# Substitutions in a minibinder against a Mammaliicoccus fibrinogen-binding protein

The target was a fibrinogen-binding protein from Mammaliicoccus.

Target sequence: MQLSKKLLLAFTSLGLALTVSIGEADAKQAEQTQVKYNAYDYKKSLDEKVMAAKQAVNKLKRDKTIKSHRVAQRAVNRIHETAGKSYAAEKKKLQKEIDIVLKNNYLR

Starting binder: SLRMRVVRDFARALLQMRAENGVSADDGEADVEIAIAYLAQAPPEDAAVLRELLDDMSPKDLVEEYESQ

The two are predicted to dock like this:
Amino acid sequence: MQLSKKLLLAFTSLGLALTVSIGEADAKQAEQTQVKYNAYDYKKSLDEKVMAAKQAVNKLKRDKTIKSHRVAQRAVNRIHETAGKSYAAEKKKLQKEIDIVLKNNYLR
Amino acid sequence: SLRMRVVRDFARALLQMRAENGVSADDGEADVEIAIAYLAQAPPEDAAVLRELLDDMSPKDLVEEYESQ
């Protein structure tokens, strides 16, 4: 409860500050929109690394080549496990999937 | 260098925000939300450098780099 309340207060403070700035003028609103768009890009970037790794691992499962293994391993390595528990879980899952392909197949 | 100053300034802000909000160093989701708030308020020059850094390193990684100095 206390942790959740503190995180909610952080989100509320961010929302209040941005709302006040956005509501003042079109020129200031455009600048605040660009800054806020950059903040959304960061979280999207974290998610895109996971998606790219999923796609590369699927290609490894299909192709079973040395090249597809190298690509999949590099993509999984780029996942930022320290950015959150969900990212750590996805990285671990995808690494296990690579290991299973290597255990069960001879790569070409 | 600009990179070293941006890392220092961000790491100090993150550590302060963790302390003020009782955020554990193991709470990567909270660190990401703090980084989003910092990016929204940082000078544009600093935000551009920090965005490139965050592509390669999580907020926790940046704090660890700062602390290793």
């Amino acid at each position: 409860m206390q942790l959740s309340k503190k995180l909610l207060l952080a989100f509320t403070s961010l929302g209040l500050a941005l709302t006040v700035s956005i509501g003042e003028a079109d020129a200031k609103q455009a600048e605040q929109t660009q800054v806020k768009y950059n903040a959304y890009d960061y979280k999207k970037s974290l998610d895109e690394k996971v998606m790219a790794a999923k796609q590369a691992v699927n290609k490894l499962k299909r192709d079973k080549t040395i090249k597809s293994h190298r690509v999949a391993q590099r993509a999984v390595n780029r996942i930022h496990e320290t950015a959150g528990k969900s990212y750590a879980a996805e990285k671990k899952k995808l690494q296990k999937e690579i290991d299973i392909v290597l255990k069960n197949n001879y790569l070409r | 260098s600009l990179r070293m100053r941006v890392v220092r300034d961000f790491a100090r802000a993150l550590l302060q925000m963790r302390a003020e909000n009782g955020v554990s160093a193991d709470d990567g989701e909270a660190d990401v939300e703090i980084a989003i708030a910092y990016l929204a308020q940082a000078p544009p020059e600093d935000a551009a450098v920090l965005r490139e850094l965050l592509d390669d390193m999580s907020p926790k990684d940046l704090v660890e780099e700062y602390e290793s100095q």

All structures and binding outcomes here were computed, not measured.

## Step 1: N21T + E33I + D55Y

Binder N21 grazed target K6, while E33 rested on target F11 and formed a salt bridge with K43. Binder D55 made salt bridges to target K49 and R78, plus backbone hydrogen bonds with K49 and H80. In this variant, the predicted hold on the target was weaker. No reliable pose emerged; losing acids that faced basic residues was a plausible cause.

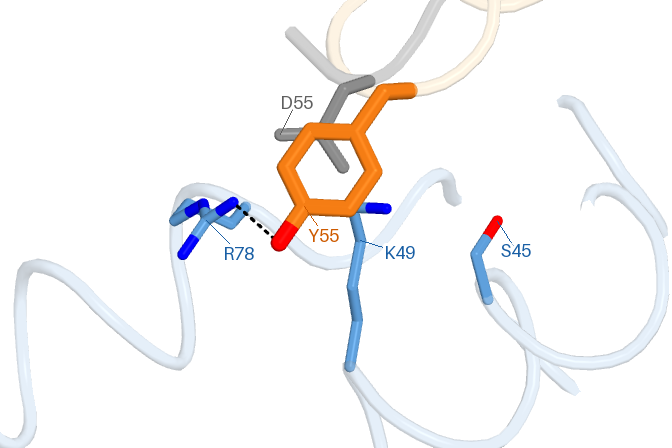
D55Y is shown with target S45, K49 and R78, with the old side chain gray, the new one orange and target residues blue. Dashes in these pictures mark polar contacts in a single prediction; some don't hold up in repeat predictions, and the text doesn't count them.

## Step 2: D56Q + S58L

Binder D56 brushed target H80, and the loop residue S58 sat against target T82 and hydrogen-bonded to it. The pair was predicted to leave the binder less able to bind. Its placement was uncertain, but leucine lacks serine's hydroxyl and may have been too bulky.

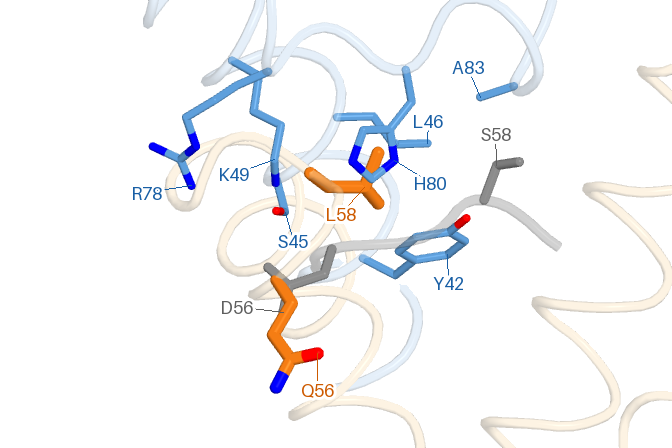
S58L and D56Q are overlaid on the earlier pose with target Y42, S45, L46, K49, R78, H80 and A83.

## Step 3: D27W + D56L + D61H

These three binder aspartates lightly touched target L3, H80 and T82, respectively. The computed result was a large loss of binding relative to the working design. The variant could not be placed reliably, and such faint original contacts did not explain the drop.

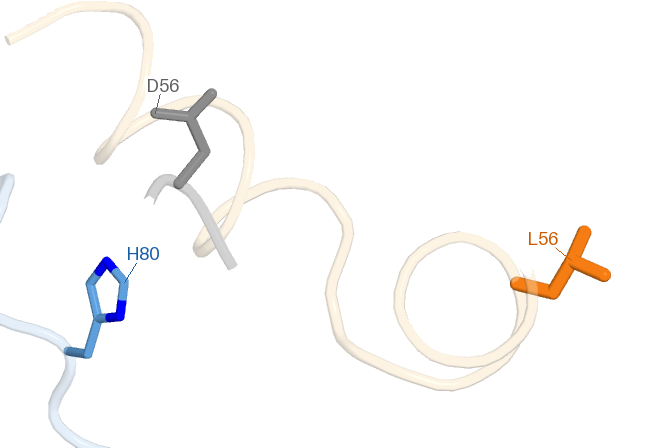
D56L is overlaid on the earlier pose beside target H80.

## Step 4: L39F + L54I

Both binder leucines met target Y42, L39 glancingly from helix 2 and L54 more fully from helix 3. In predicted binding, the advantage went to the working design. No dependable pose resulted. Both replacements were hydrophobic, so shape around the tyrosine may have mattered.

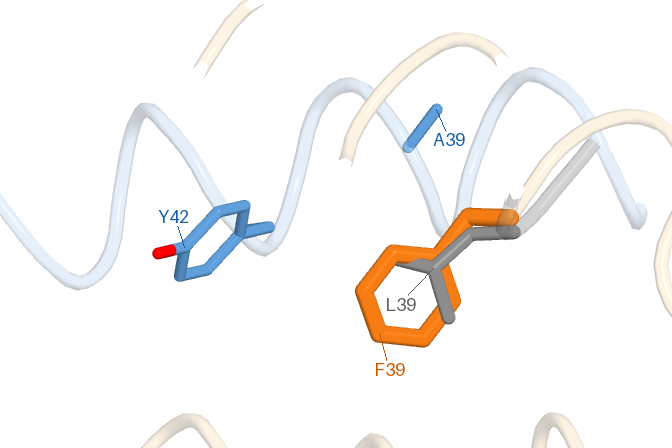
L39F is overlaid on the earlier pose near target A39 and Y42.

## Step 5: A37S + D55E + M57E

Binder A37 and M57 skimmed target L14 and H80, respectively, while D55 paired with target K49 and R78. Together the substitutions compromised predicted affinity and left the pose unresolved. Glutamate preserved the charge at 55, so its extra length, or either companion substitution, could have been responsible.

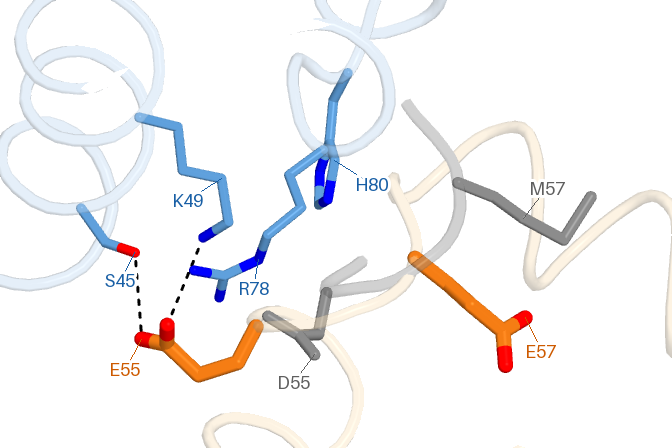
D55E and M57E appear with target S45, K49, R78 and H80.

## Step 6: I36A + A37Q

On binder helix 2, I36 leaned against target Y42 and A37 just reached target L14. Given these substitutions, the variant was expected to surpass the working design in binding, and both were carried forward.

A36 now only grazed target Y42, but Q37 lay against target L9. The pose shifted, bringing binder A13, M17 and N21 onto target F11, L9 and L7, respectively. Engaging helix 1 with this hydrophobic stretch probably outweighed the lost packing, though neither substitution was tested alone.

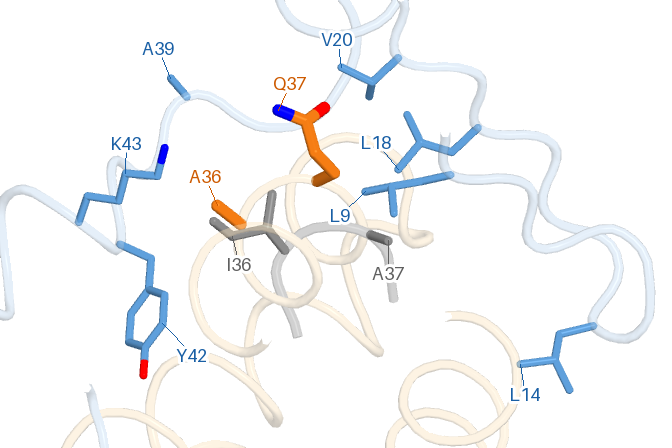
A37Q and I36A appear with target L9, L14, L18, V20, A39, Y42 and K43.

## Step 7: L39Y + R51M

Binder L39 now nestled against target Y40 and Y42, and binder R51 also lay on Y40. The variant's modelled hold on the target was far weaker, with no trustworthy pose. A larger, more polar ring at 39 may have crowded the tyrosines, or methionine may have replaced arginine poorly.

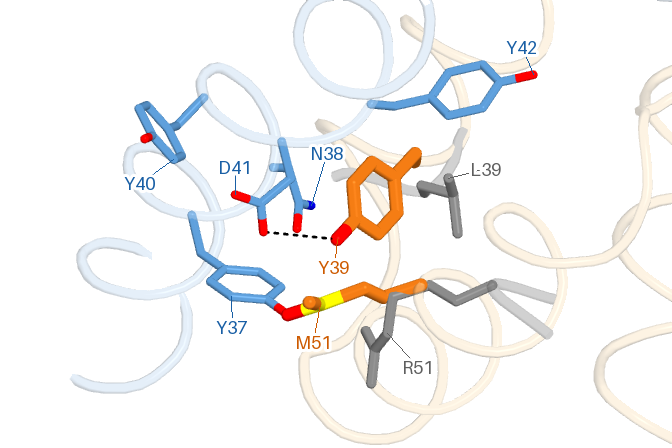
L39Y and R51M are shown with target Y37, N38, Y40, D41 and Y42.

## Step 8: A40L + Q41V + S58A

Binder A40 had no consistent partner, Q41 rested on target L18, and S58 still hydrogen-bonded to target T82. This combination was predicted to leave the binder much less able to bind. Its pose was uncertain. Removing the serine hydroxyl was one possible cause, inseparable here from the two helix 2 changes.

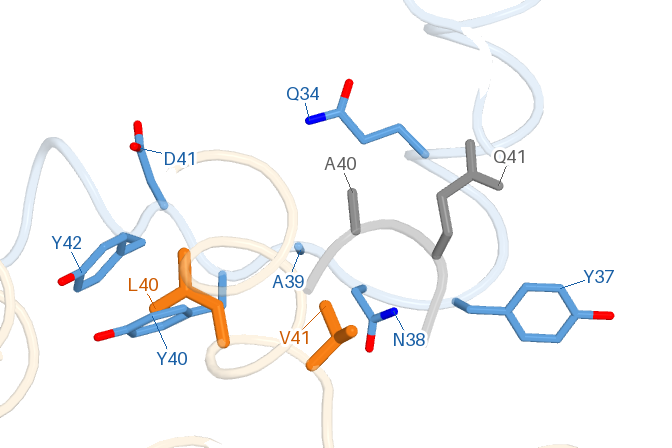
Q41V and A40L are overlaid on the earlier pose with target Q34 and Y37 through Y42.

## Step 9: L39A + P44I

Binder L39 contacted target Y40 and Y42, whereas P44, in helix 3, made no lasting target contact. The outcome was a large loss in computed binding, without a reliable pose. Alanine may have left a gap against the tyrosines, and replacing proline could have disturbed the local backbone.

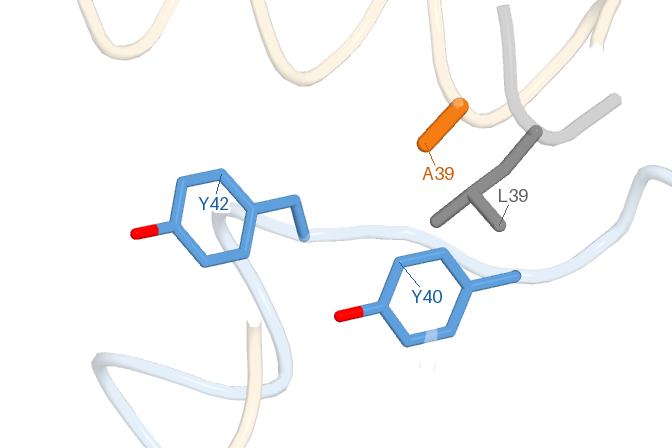
L39A is shown beside target Y40 and Y42.

## Step 10: A11T

A11, in binder helix 1, had no persistent contact with the target. The predicted binding advantage went to the variant by a wide margin, and it became the working design.

T11 had no regular target partner either. Elsewhere, binder Q37, Q41 and D61 gained packing against target L7, F11 and T82, respectively, while binder A13 lost target F11 and M17 lost target L9. Threonine may have adjusted how the helices sat together, but the contacts did not clearly explain so large a gain.

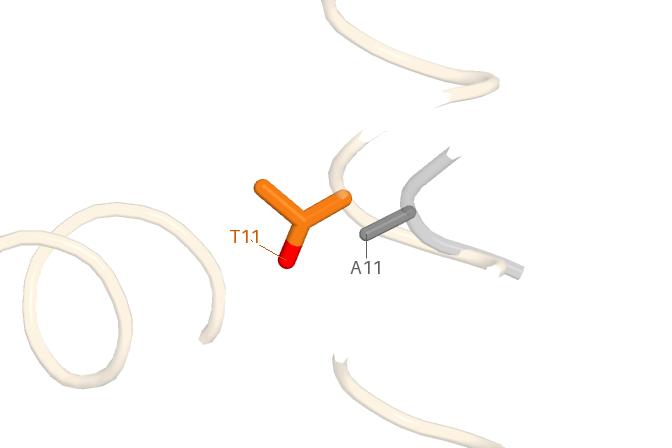
A11T is shown with no target residue near enough to draw.

## Step 11: M17R + E29D

Binder M17 lay against target L7 and F11, and E29 brushed target A83 and G84. The substitutions left predicted affinity about the same and were not kept.

R17 made no stable contact, while D29 lightly touched target A83, G84 and K85. In the shifted pose, binder I34 and Q37 lost target L7, and Q37 also lost F11. These particular hydrophobic contacts therefore seemed dispensable.

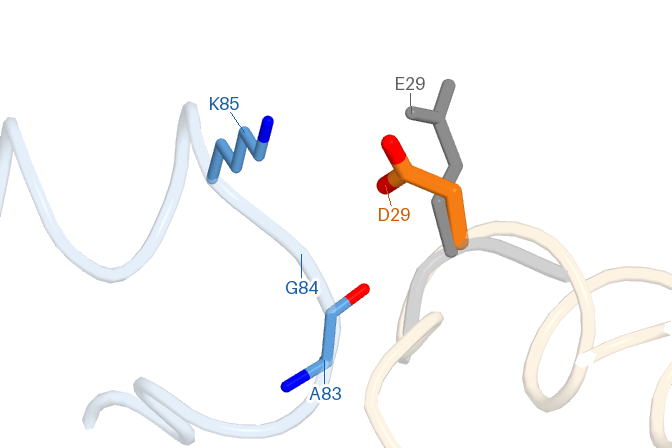
E29D appears with target A83, G84 and K85, with the old binder overlaid on the new pose.

## Step 12: L14F + M17R + K60E

Binder L14 had no regular target partner, M17 contacted target L7 and F11, and K60 skimmed target T82. The variant was expected to fall far short of the working design in binding.

None of the new side chains engaged the target consistently. The pose moved, shedding the same I34 and Q37 packing as in step 11. Binder R51 gained a salt bridge to target D41 and a hydrogen bond to S45, and binder E29 bonded to the target K85 backbone. Since M17R had been tolerated alongside E29D, suspicion fell on L14F, K60E or the combination.

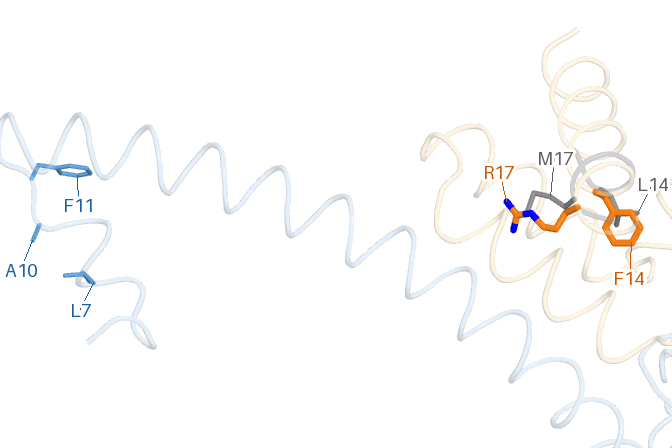
M17R and L14F appear with target L7, A10 and F11.

## Step 13: E65L

E65, in binder helix 4, made no sustained target contact. With leucine there, the predicted hold on the target was far weaker.

L65 also lacked a partner. Binder Q37 lost target F11 and D61 lost target T82, although binder Q41 gained target L18, K60 gained target T82, and E29 bonded to the target K85 backbone. These exchanges offered no clear explanation; the glutamate may have mattered within the binder itself.

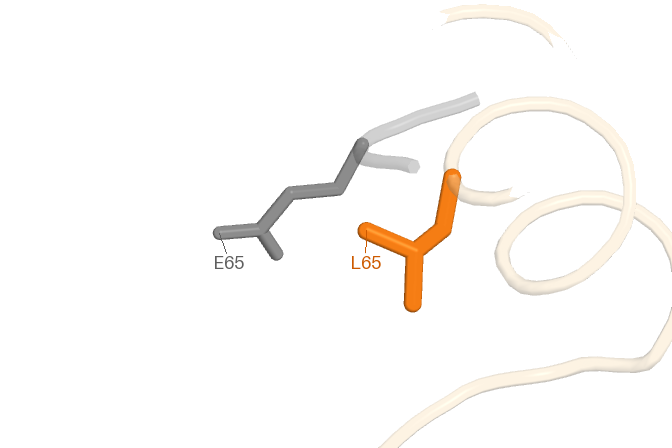
E65L is shown with no target residue within drawing range.

## Step 14: D55K

Binder D55 still formed salt bridges with target K49 and R78 and backbone hydrogen bonds with K49 and H80. Lysine was predicted to leave the binder far less able to bind. No convincing pose remained, probably because a positive charge now faced two others. This single substitution showed the position's sensitivity, in line with the combinations containing D55Y and D55E.

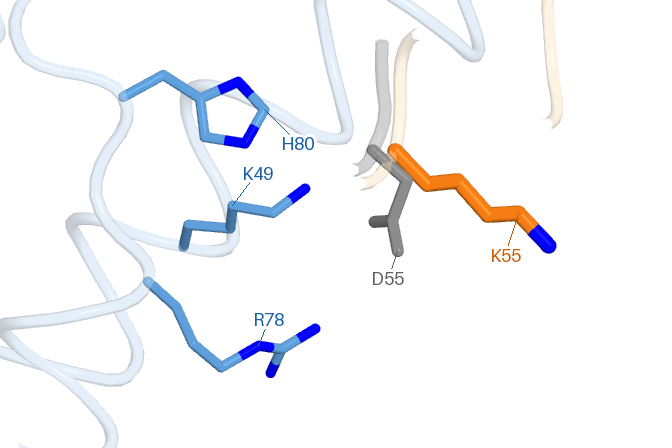
D55K is shown with target K49, R78 and H80.

## Step 15: N21F + L54I + S58T

Binder N21 rested on target L3 and L54 on target Y42, while S58 contacted target T82 and A83, hydrogen-bonding to the former. The result was a large loss in computed binding, and the pose was undetermined. Both isoleucine and threonine branch close to the backbone, which may have fitted poorly here, though N21F could also have contributed.

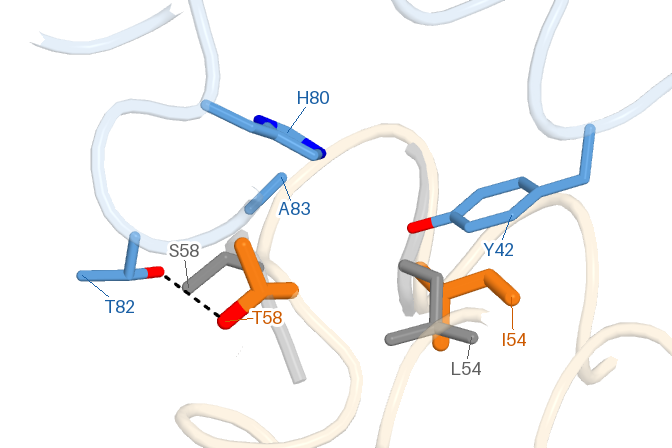
S58T and L54I appear with target Y42, H80, T82 and A83.

## Step 16: E20A

E20, in binder helix 1, only grazed target A10. Predicted binding came out roughly tied, so the working design stayed. A20 had no lasting contact; binder D56 gained a backbone hydrogen bond with target H80, and binder Q41 lost target F11. The glutamate apparently contributed little.

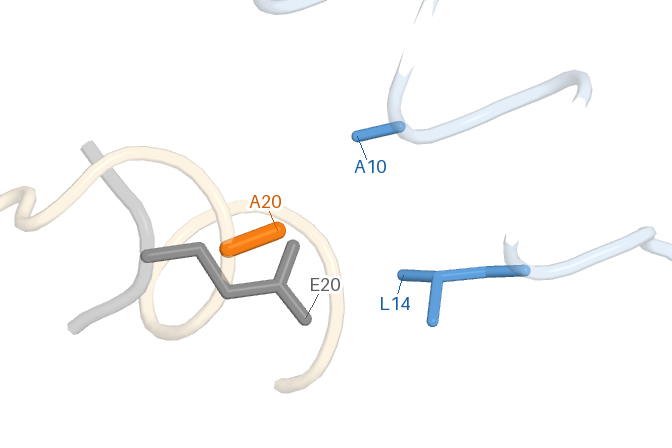
E20A is shown near target A10 and L14.

## Step 17: V7M + R12E + E20A

In binder helix 1, V7 and R12 lacked consistent target contacts, and E20 brushed target A10. Together the substitutions boosted predicted affinity, and all three were carried forward.

None of the new residues engaged the target steadily. The pose shifted so that binder V32 met target K43, while binder I34 and Q37 lost target L7 and Q41 lost target F11. E20A alone had been neutral, suggesting an indirect effect that needed V7M, R12E or both.

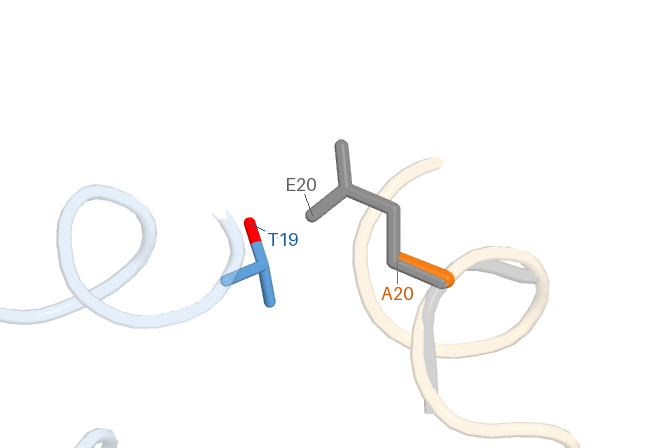
E20A appears near target T19, with the old binder overlaid on the new pose.

## Step 18: G22I + G28S

Binder G22, in a loop, just reached target M1, and G28, in helix 2, skimmed target T82, A83 and G84. The variant was expected to fall far short of the working design in binding.

The pose shifted, with I22 against target A10, and S28 against target A83 and hydrogen-bonded to the T82 backbone. Despite these added contacts, losing glycine may have strained the loop or hindered a close approach.

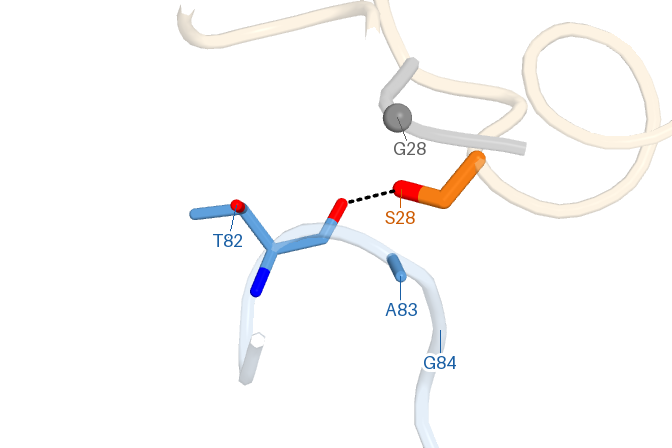
G28S is shown with target T82, A83 and G84.

## The final design and what the target wants

The best design came from step 17 and carried V7M + A11T + R12E + E20A + I36A + A37Q. It was predicted to bind far better than the start, with a confidently modelled interface.

Final binder: SLRMRVMRDFTEALLQMRAANGVSADDGEADVEIAAQYLAQAPPEDAAVLRELLDDMSPKDLVEEYESQ

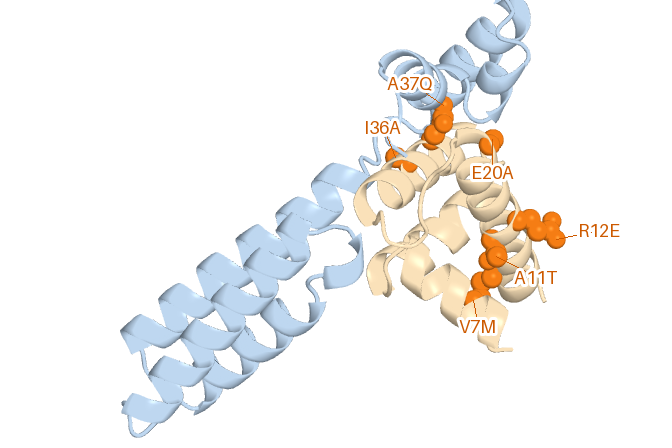
The final complex is shown with the target pale blue, the binder pale orange and side chains that differ from the start as orange spheres.

The predictions favored aspartate at binder position 55, facing target K49 and R78, and the final design retained E33 opposite target K43. Around target Y42, they favored nonpolar packing from binder V32, A35, L39, L54 and P59, with L39 and R51 also covering target Y40. Small polar side chains, binder S58 and D61, hydrogen-bonded to target T82. Binder M17, N21 and V23 covered the patch formed by target L3 and F11, although contacts in that region were more changeable.

The clearest things to avoid were lysine at binder position 55 and leucine at 65, each tested alone. The predictions also favored keeping binder L39, L54, S58, G22 and G28, though that evidence came only from combined substitutions. Predicted gains came from helix 1 and the pair at 36 and 37, often through residues with no direct target contact, while the contacts of D55 and S58 stayed in place.